Reading the interface of a minibinder against a CsgD family regulator

The surface that the binder covers combines helices, strands and a loop, with hydrophobic side chains lying among charged ones. It belongs to a DNA-binding CsgD family transcriptional regulator from Actinomycetes, possibly one domain of the full protein. All structures and binding outcomes here come from prediction, not from measurement.

Target: MVLLLSHDLHVLGQTPETHEYLRVLVPPGQGRPPIQASAYNVAVQLLAREDGVDPHPPYARVHLSDGLWLTLRAARMGSARPSERNIAVTIEEASPGERVAVFARAFGLGDREAEVLGRLVAGADTREVASRMFLSECTVQDHLKSVFAKTAVHSRRALLARALGT

Starting design: MTIKERKEEIMEKKYDKEQLAKLTPEQRIEFMALLEDLENNGLRGPATEAYAQFLIAQIDEILN

Folding the sequences together gives this model.
Amino acid sequence: MVLLLSHDLHVLGQTPETHEYLRVLVPPGQGRPPIQASAYNVAVQLLAREDGVDPHPPYARVHLSDGLWLTLRAARMGSARPSERNIAVTIEEASPGERVAVFARAFGLGDREAEVLGRLVAGADTREVASRMFLSECTVQDHLKSVFAKTAVHSRRALLARALGT
Amino acid sequence: MTIKERKEEIMEKKYDKEQLAKLTPEQRIEFMALLEDLENNGLRGPATEAYAQFLIAQIDEILN
Repeated sequence: MVLLLSHDLHVLGQTPETHEYLRVLVPPGQGRPPIQASAYNVAVQLLAREDGVDPHPPYARVHLSDGLWLTLRAARMGSARPSERNIAVTIEEASPGERVAVFARAFGLGDREAEVLGRLVAGADTREVASRMFLSECTVQDHLKSVFAKTAVHSRRALLARALGT
Repeated sequence: MTIKERKEEIMEKKYDKEQLAKLTPEQRIEFMALLEDLENNGLRGPATEAYAQFLIAQIDEILN
């Protein structure tokens, strides 16, 4: 989904799918839904990075309801001078990988534990996880046991449901 | 209290065990996502400050 802004942050257009998520794009400060505010936010972050005053990436997440997140990013379009180029704001649903990454940080999972979880979420069984990670199945089970302890869940089903927001 | 001061106060306590223990698992995930977005916000003018105020309001709702 794409929202197109002029270099002055005026709306030039949007894809039809974008309209379903954004009812009306409004300027900042007008009591707006989070999606419109975050679109302007990432566009301003892009401008600040281009001006060298802020290194933060032009990126934001919007939490719409339990389990649904959108990721917004801003980038320049075209080959004209940067100050005259339009800005595209892309809007996508957060991937399972992005959700797992936030979950892993929220519960303090280590890198190997987070990788095990990510592969399980993608549908791998423990044999596949072990093969892909060049680990024994016993080592994968030890990682999973540690994940259970850190996340205070008692089953694989509960773990996957919580990580995916179901 | 300024937005900058409130942001710094929130970031100082983001891993406070007593605070985290009060959250449901779902709240803990949402809280972490909001903290990361707030941390990424440079407070570089009215648009980013307005969004930071929104993030802070969501964080306050979770914590209270």

The 64-residue binder meets the target through its third and fourth helices and the loop between them. Each mutant is made from the working design, the best so far, and compared with it. Replacements are always in the binder.

Mutant 1 changes Glu30 to Lys and Phe54 to Tyr. Glu30, in helix 3, rests against the target's His63, while Phe54, in helix 4, has no lasting target contact. What do a reversed charge and an added hydroxyl do?

Result: The modelled interaction gets stronger, and both replacements are kept. Lys30 still rests on the target's His63, Tyr54 grazes its Val62 and His63, and the binder gains contacts with its Tyr40 and Asn41. Neither replacement can be credited alone.

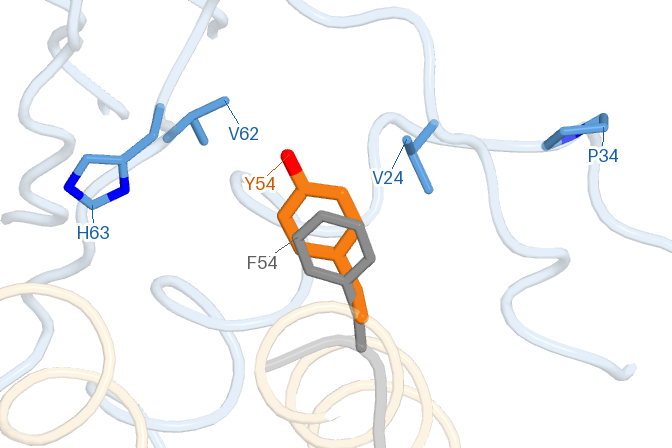
Phe54 to Tyr near the target's Val62 and His63, with the old side chain gray, the new one orange and target residues blue. Dashes in these pictures mark polar contacts in a single prediction; a bond that most other predictions lack is treated as absent in the text.

Mutant 2 changes Asp37 to Ala. This helix 3 aspartate lies against the target's Arg61, forming a salt bridge and a hydrogen bond to its backbone. Can a methyl group stand in?

Result: The replacement is predicted to weaken binding greatly, and no reliable complex emerges. Alanine's side chain can make neither polar link, which suggests that they anchor the helix.

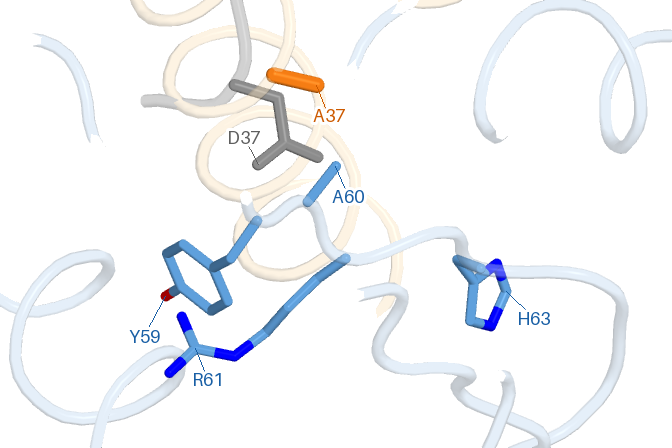
Asp37 to Ala beside the target's Tyr59, Ala60, Arg61 and His63.

Mutant 3 changes Asp37 to Arg. How does a long, positive side chain fare at the same contact with the target's Arg61?

Result: The modelled interaction gets much weaker, with the binder's placement uncertain. Like charges may repel, although alanine suggests that losing the aspartate is costly enough.

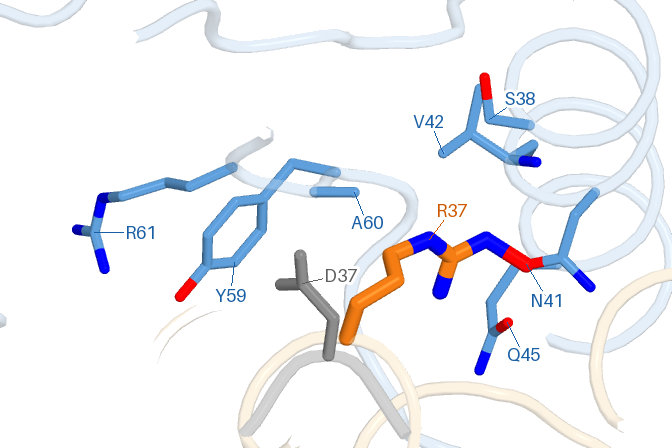
Asp37 to Arg near the target's Gln45, Tyr59, Ala60 and Arg61.

Mutant 4 changes Gln58 to Glu. The glutamine, in helix 4, only brushes the target's His63. Does a negative charge matter here?

Result: This is predicted to strengthen binding greatly, and Glu58 joins the working design. It forms a salt bridge with the target's Arg32, a likely source of the gain. Binder Tyr54 also settles on the target's Val62 and hydrogen-bonds to the backbone of its His63, while binder Asn40 loses two hydrogen bonds.

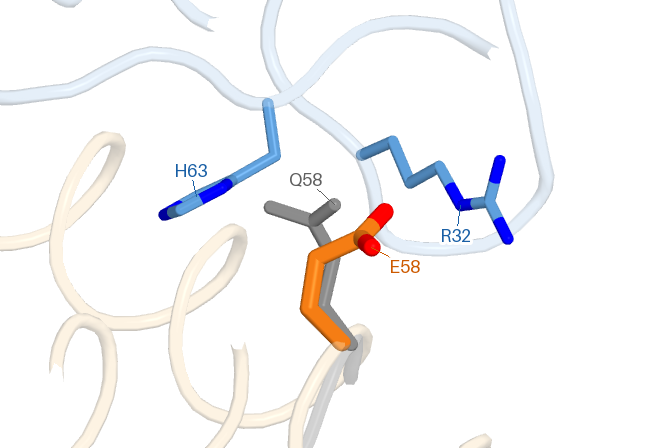
Gln58 to Glu with the target's Arg32 and His63.

Mutant 5 changes Gly45 to Ser. The glycine sits in the connecting loop without a steady target contact. What does adding a small side chain do?

Result: The modelled interaction gets weaker. Ser45 merely skims the target's Val44, so the contacts offer little explanation; the loop in this arrangement may prefer glycine's flexibility.

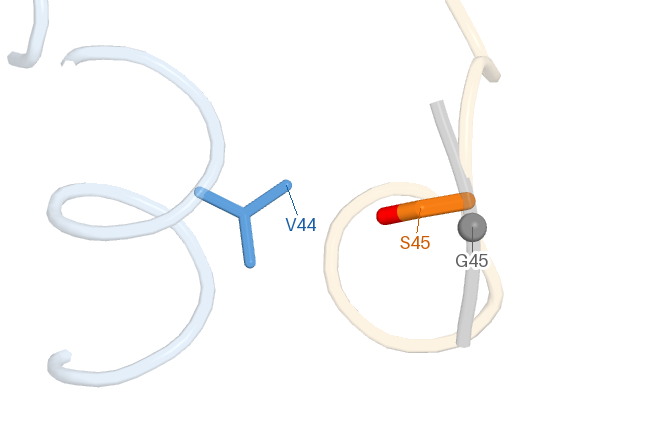
Gly45 to Ser near the target's Val44.

Mutant 6 changes Arg28 to Phe and Glu58 to Gln. Arg28, in helix 3, lies on the target's Ala106 and Phe107 and hydrogen-bonds to the Ala106 backbone. Glu58 pairs with the target's Arg32. How do two uncharged substitutes fare?

Result: Predicted binding weakens sharply, leaving no dependable arrangement. Gln58 undoes the previous gain, and phenylalanine cannot supply arginine's hydrogen bond, but its share of the loss is unknown.

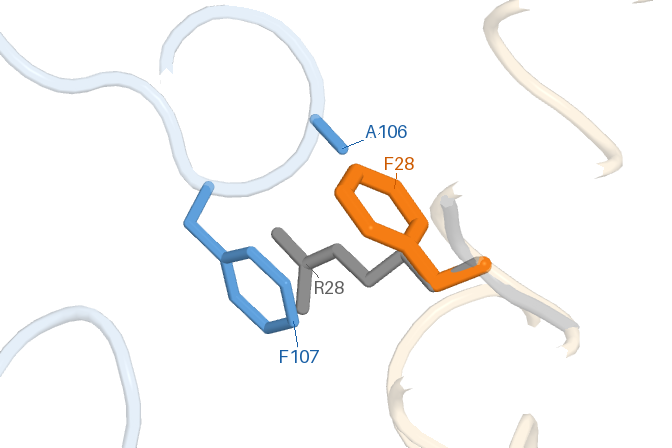
Arg28 to Phe by the target's Ala106 and Phe107, with the mutant overlaid on the earlier pose.

Mutant 7 changes Gly42 to Ser and Thr48 to Ser. Gly42, in the loop, hardly reaches the target's Asp54, and Thr48, in helix 4, leans on its Asn41 and Val44. What happens with serine at both?

Result: The pair is predicted to strengthen binding and is carried forward. Both serines hydrogen-bond to the target's Asp54, as does the backbone of binder Gly45. Ser42 also touches the target's Pro55, and Ser48 meets its His56 and Gln45. This network around a carboxylate plausibly outweighs the lost salt bridge between binder Glu36 and the target's Arg61, though the serines' roles cannot be separated.

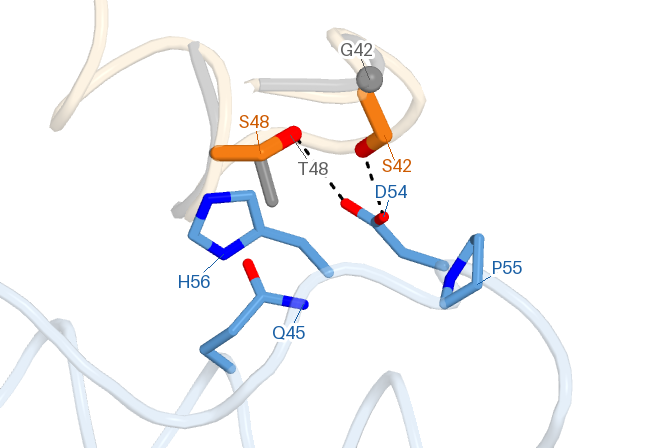
Thr48 to Ser and Gly42 to Ser by the target's Gln45, Asp54, Pro55 and His56, with the old binder overlaid on the new pose.

Mutant 8 changes Ile3 to Val, in helix 1, and Tyr15 to Asn, in a loop. Neither original residue has a steady target contact. Do they matter from a distance?

Result: The modelled interaction is about unchanged, and the working design stays. Neither new residue engages the target. Elsewhere, contacts gained with the target's Arg61 accompany losses at its Pro55 and His56.

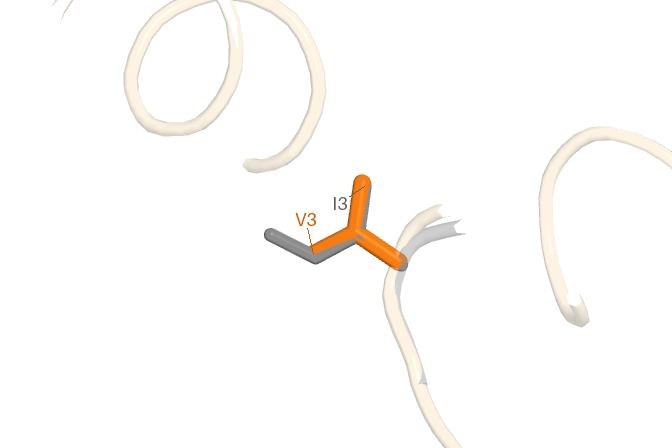
Ile3 to Val, with the old binder overlaid on the new pose and no target residue close enough to draw.

Mutant 9 changes only Tyr15 to Asn, again away from the interface. What does it do alone?

Result: Predicted binding holds level, and the replacement is not kept. The same contacts shift as in mutant 8, so Val3 is not needed for that rearrangement.

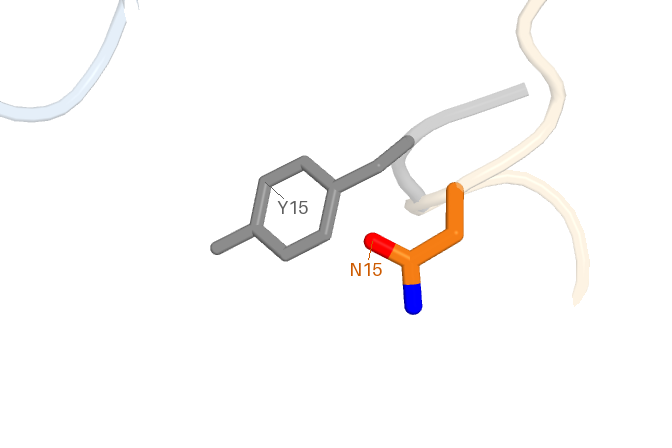
Tyr15 to Asn, with no target residue close enough to draw.

Mutant 10 changes Asp37 to Ser and Tyr54 to Glu. Asp37 pairs with the target's Arg61, while Tyr54 lies on its Val62 and bonds to the backbone of its His63. Can the acid move from one helix to the other?

Result: The modelled interaction gets far weaker, and the binder shifts. Ser37 touches the target's Ala60 and hydrogen-bonds to the Arg61 backbone but cannot form a salt bridge. Glu54 only grazes the target's Gln36 and Ala37. Losing either the charge pair or the ring could be responsible.

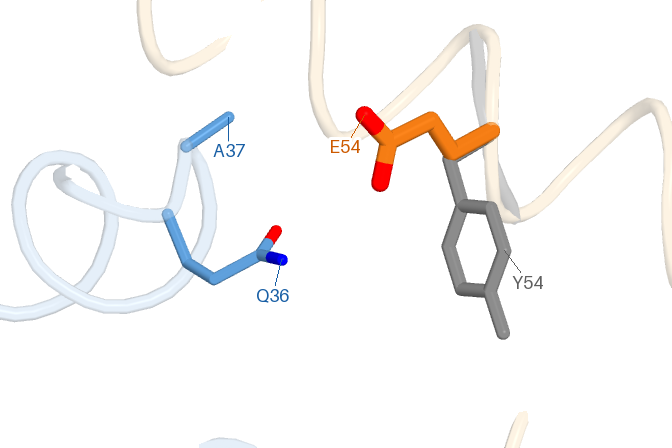
Tyr54 to Glu near the target's Gln36 and Ala37, with the old binder overlaid on the new pose.

Mutant 11 changes Asp37 to Glu and Ala47 to Ser. Asp37 holds the target's Arg61. Ala47, in helix 4, nestles against the target's Val44 and Gln45, its backbone bonding to the target's Asn41. How do two conservative replacements fare?

Result: They are predicted to weaken binding severely, and no trustworthy complex forms. Glutamate keeps the charge but may reach too far, or serine's hydroxyl may suit the snug site poorly.

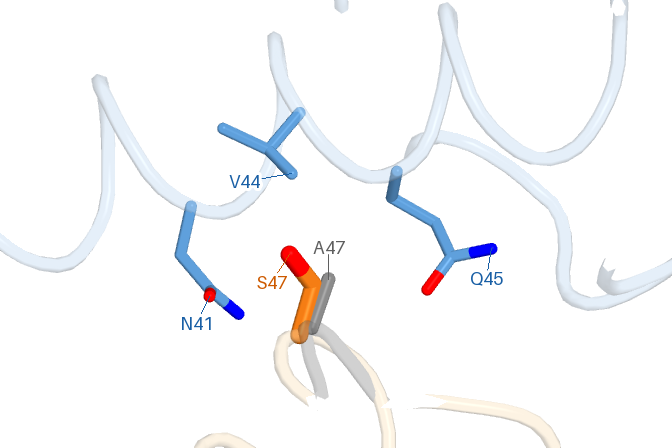
Ala47 to Ser by the target's Asn41, Val44 and Gln45, with the mutant overlaid on the earlier pose.

Mutant 12 changes Met32 to Phe and Tyr54 to Trp. Met32, in helix 3, fits against the target's Val102, Arg105 and Ala106, and Tyr54 meets its Val62 and His63. What do bulkier side chains do?

Result: The modelled interaction weakens greatly as the binder moves. Phe32 loses the target's Val102, Trp54 lies on its Pro34 instead, and binder Asp37 loses its salt bridge. One or both rings probably fit the original arrangement poorly.

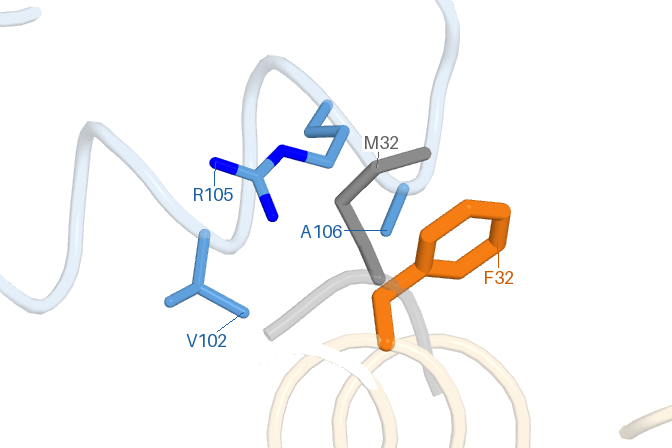
Met32 to Phe with the target's Val102, Arg105 and Ala106.

Mutant 13 changes Arg28 to Gln and Leu34 to Met, both in helix 3. Arg28 now rests on the target's Phe107, and Leu34 on its His63. Can these side chains take over?

Result: Predicted binding becomes much weaker, with no clear placement. Glutamine may cover the aromatic ring less well, or methionine may lack leucine's branched fit; the pair leaves this open.

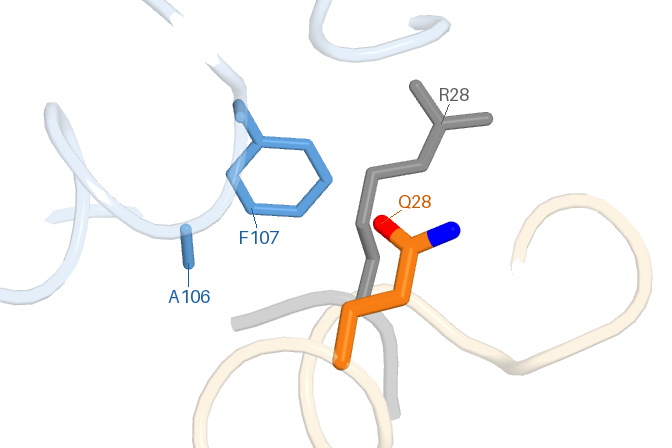
Arg28 to Gln by the target's Ala106 and Phe107.

Mutant 14 changes Gly45 to Ser, this time with Ser42 and Ser48 present and the glycine backbone bonded to the target's Asp54. What does serine do in this setting?

Result: The modelled interaction stays much the same, and Gly45 remains. Ser45 keeps the backbone bond and adds a hydrogen bond and packing with the target's Asp54, which may offset the cost seen in mutant 5. Extra contacts need not improve a design.

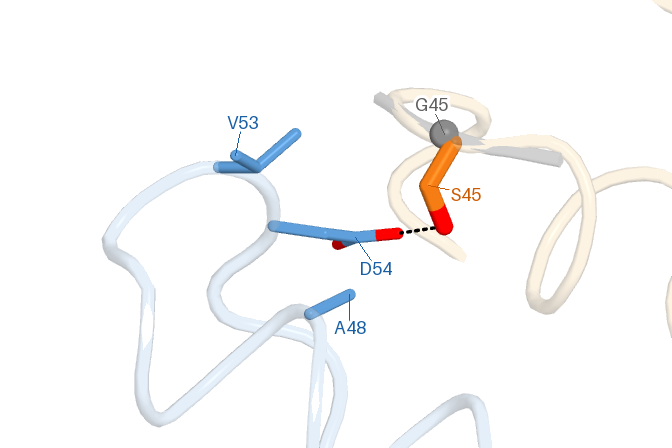
Gly45 to Ser near the target's Ala48, Val53 and Asp54.

Mutant 15 changes Lys14 to Arg, at a loop position with no lasting target contact. Does the kind of positive group matter?

Result: Predicted binding is essentially unchanged, and Lys14 stays. Arginine likewise makes no steady contact, which probably explains the indifference.

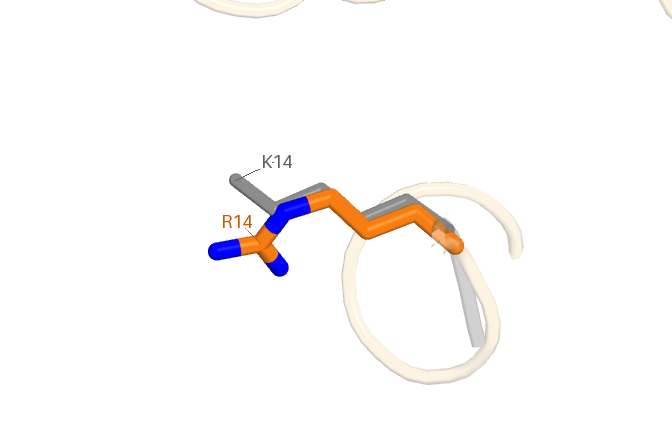
Lys14 to Arg, with no target residue close enough to draw.

Mutant 16 changes Asn41 to Gln and Ala47 to Leu. Binder Asn41, in the loop, touches the target's His56, and Ala47 sits against its Asn41, Val44 and Gln45. What comes of lengthening both?

Result: The pair is predicted to weaken binding substantially, and the binder is displaced. Gln41 bonds to the target's Asn41 and Leu47 meets its Tyr40 and Val44, but the binder's loop loses packing on the target's Asp54 and Pro55. The added bulk may pry the loop away.

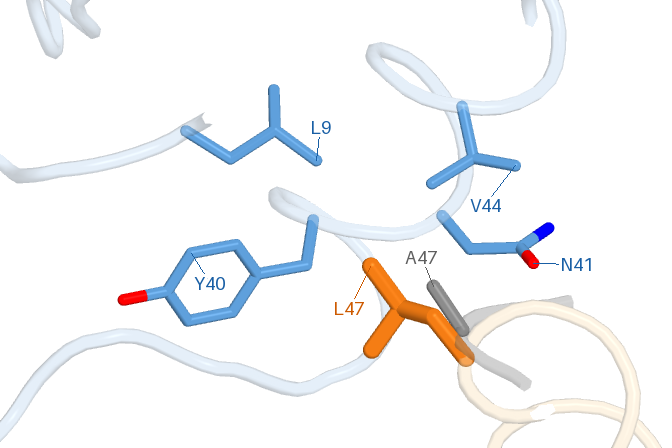
Ala47 to Leu by the target's Tyr40, Asn41 and Val44, with the old binder overlaid on the new pose.

Mutant 17 changes Arg44 to Ile and Tyr54 to Thr. Arg44, in the loop, lies along the target's Asp54 and Pro55, while Tyr54 meets its Val62 and His63. How do shorter, branched side chains fare?

Result: The modelled interaction gets far weaker. Ile44 keeps only the target's Pro55, Thr54 has no steady contact, and the backbone bonds of binder Gly45 and Ala47 disappear. Both substitutes seem short of reach, though either could dominate the loss.

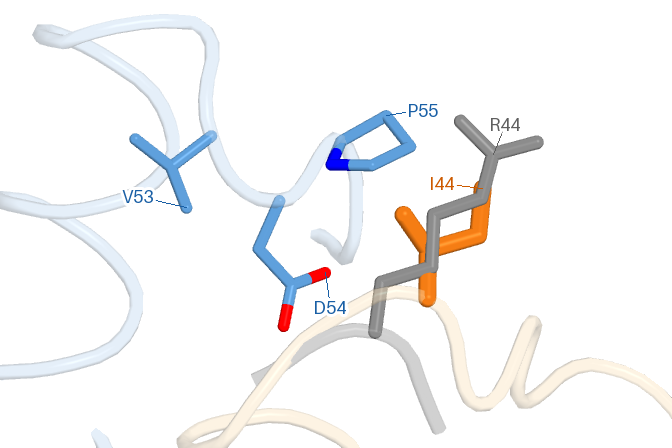
Arg44 to Ile by the target's Val53, Asp54 and Pro55.

Mutant 18 changes Tyr51 to Gln. This helix 4 tyrosine lies against the target's His56 and Ala60 and hydrogen-bonds to the backbone of its Arg61. Can an amide do the job?

Result: The replacement is predicted to weaken binding. Gln51 hydrogen-bonds to the target's His56 but gives up the packing and the backbone bond, suggesting that tyrosine's ring and reach are useful here.

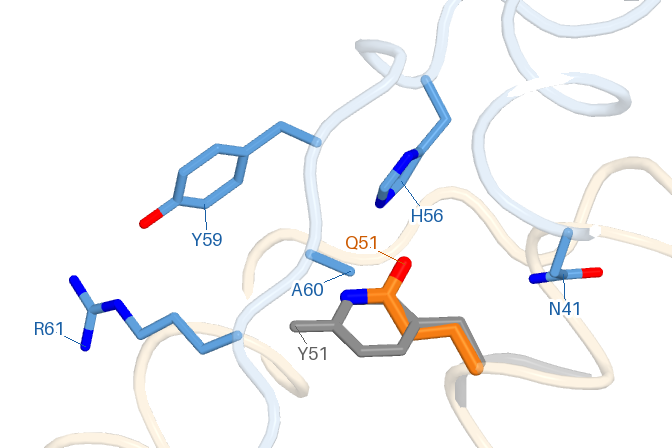
Tyr51 to Gln near the target's His56, Ala60 and Arg61.

The best design overall is mutant 7, carrying Lys30, Ser42, Ser48, Tyr54 and Glu58. It is predicted to bind much more strongly than the start, with a confidently modelled interface.

Final design: MTIKERKEEIMEKKYDKEQLAKLTPEQRIKFMALLEDLENNSLRGPASEAYAQYLIAEIDEILN

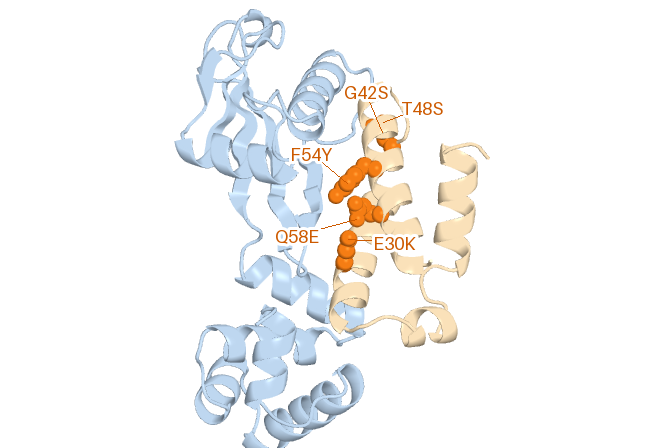
The final complex, with the target pale blue, the binder pale orange and side chains that differ from the start as orange spheres.

For this target, the predictions favor a short acid at binder position 37, facing the target's Arg61, and a tyrosine at 51 reaching the backbone of that same residue. They also favor glutamate at 58, although its salt bridge with the target's Arg32 is not among the final model's steady contacts. Small hydroxyl side chains at 42 and 48 are favored as a pair around the target's Asp54.

On the less direct evidence of paired replacements, the predictions favor keeping the binder's Tyr54 against the target's Val62 and His63, Leu34 on His63, Arg28 on Phe107, Met32 by Val102 and Ala106, Arg44 along Asp54 and Pro55, and a small Ala47 against Val44. They argue against removing or reversing the charge at 37, dropping the ring at 51, or adding bulk together at 32 and 54 or at 41 and 47. The replacements tried at 3, 14 and 15, away from the target, make little predicted difference.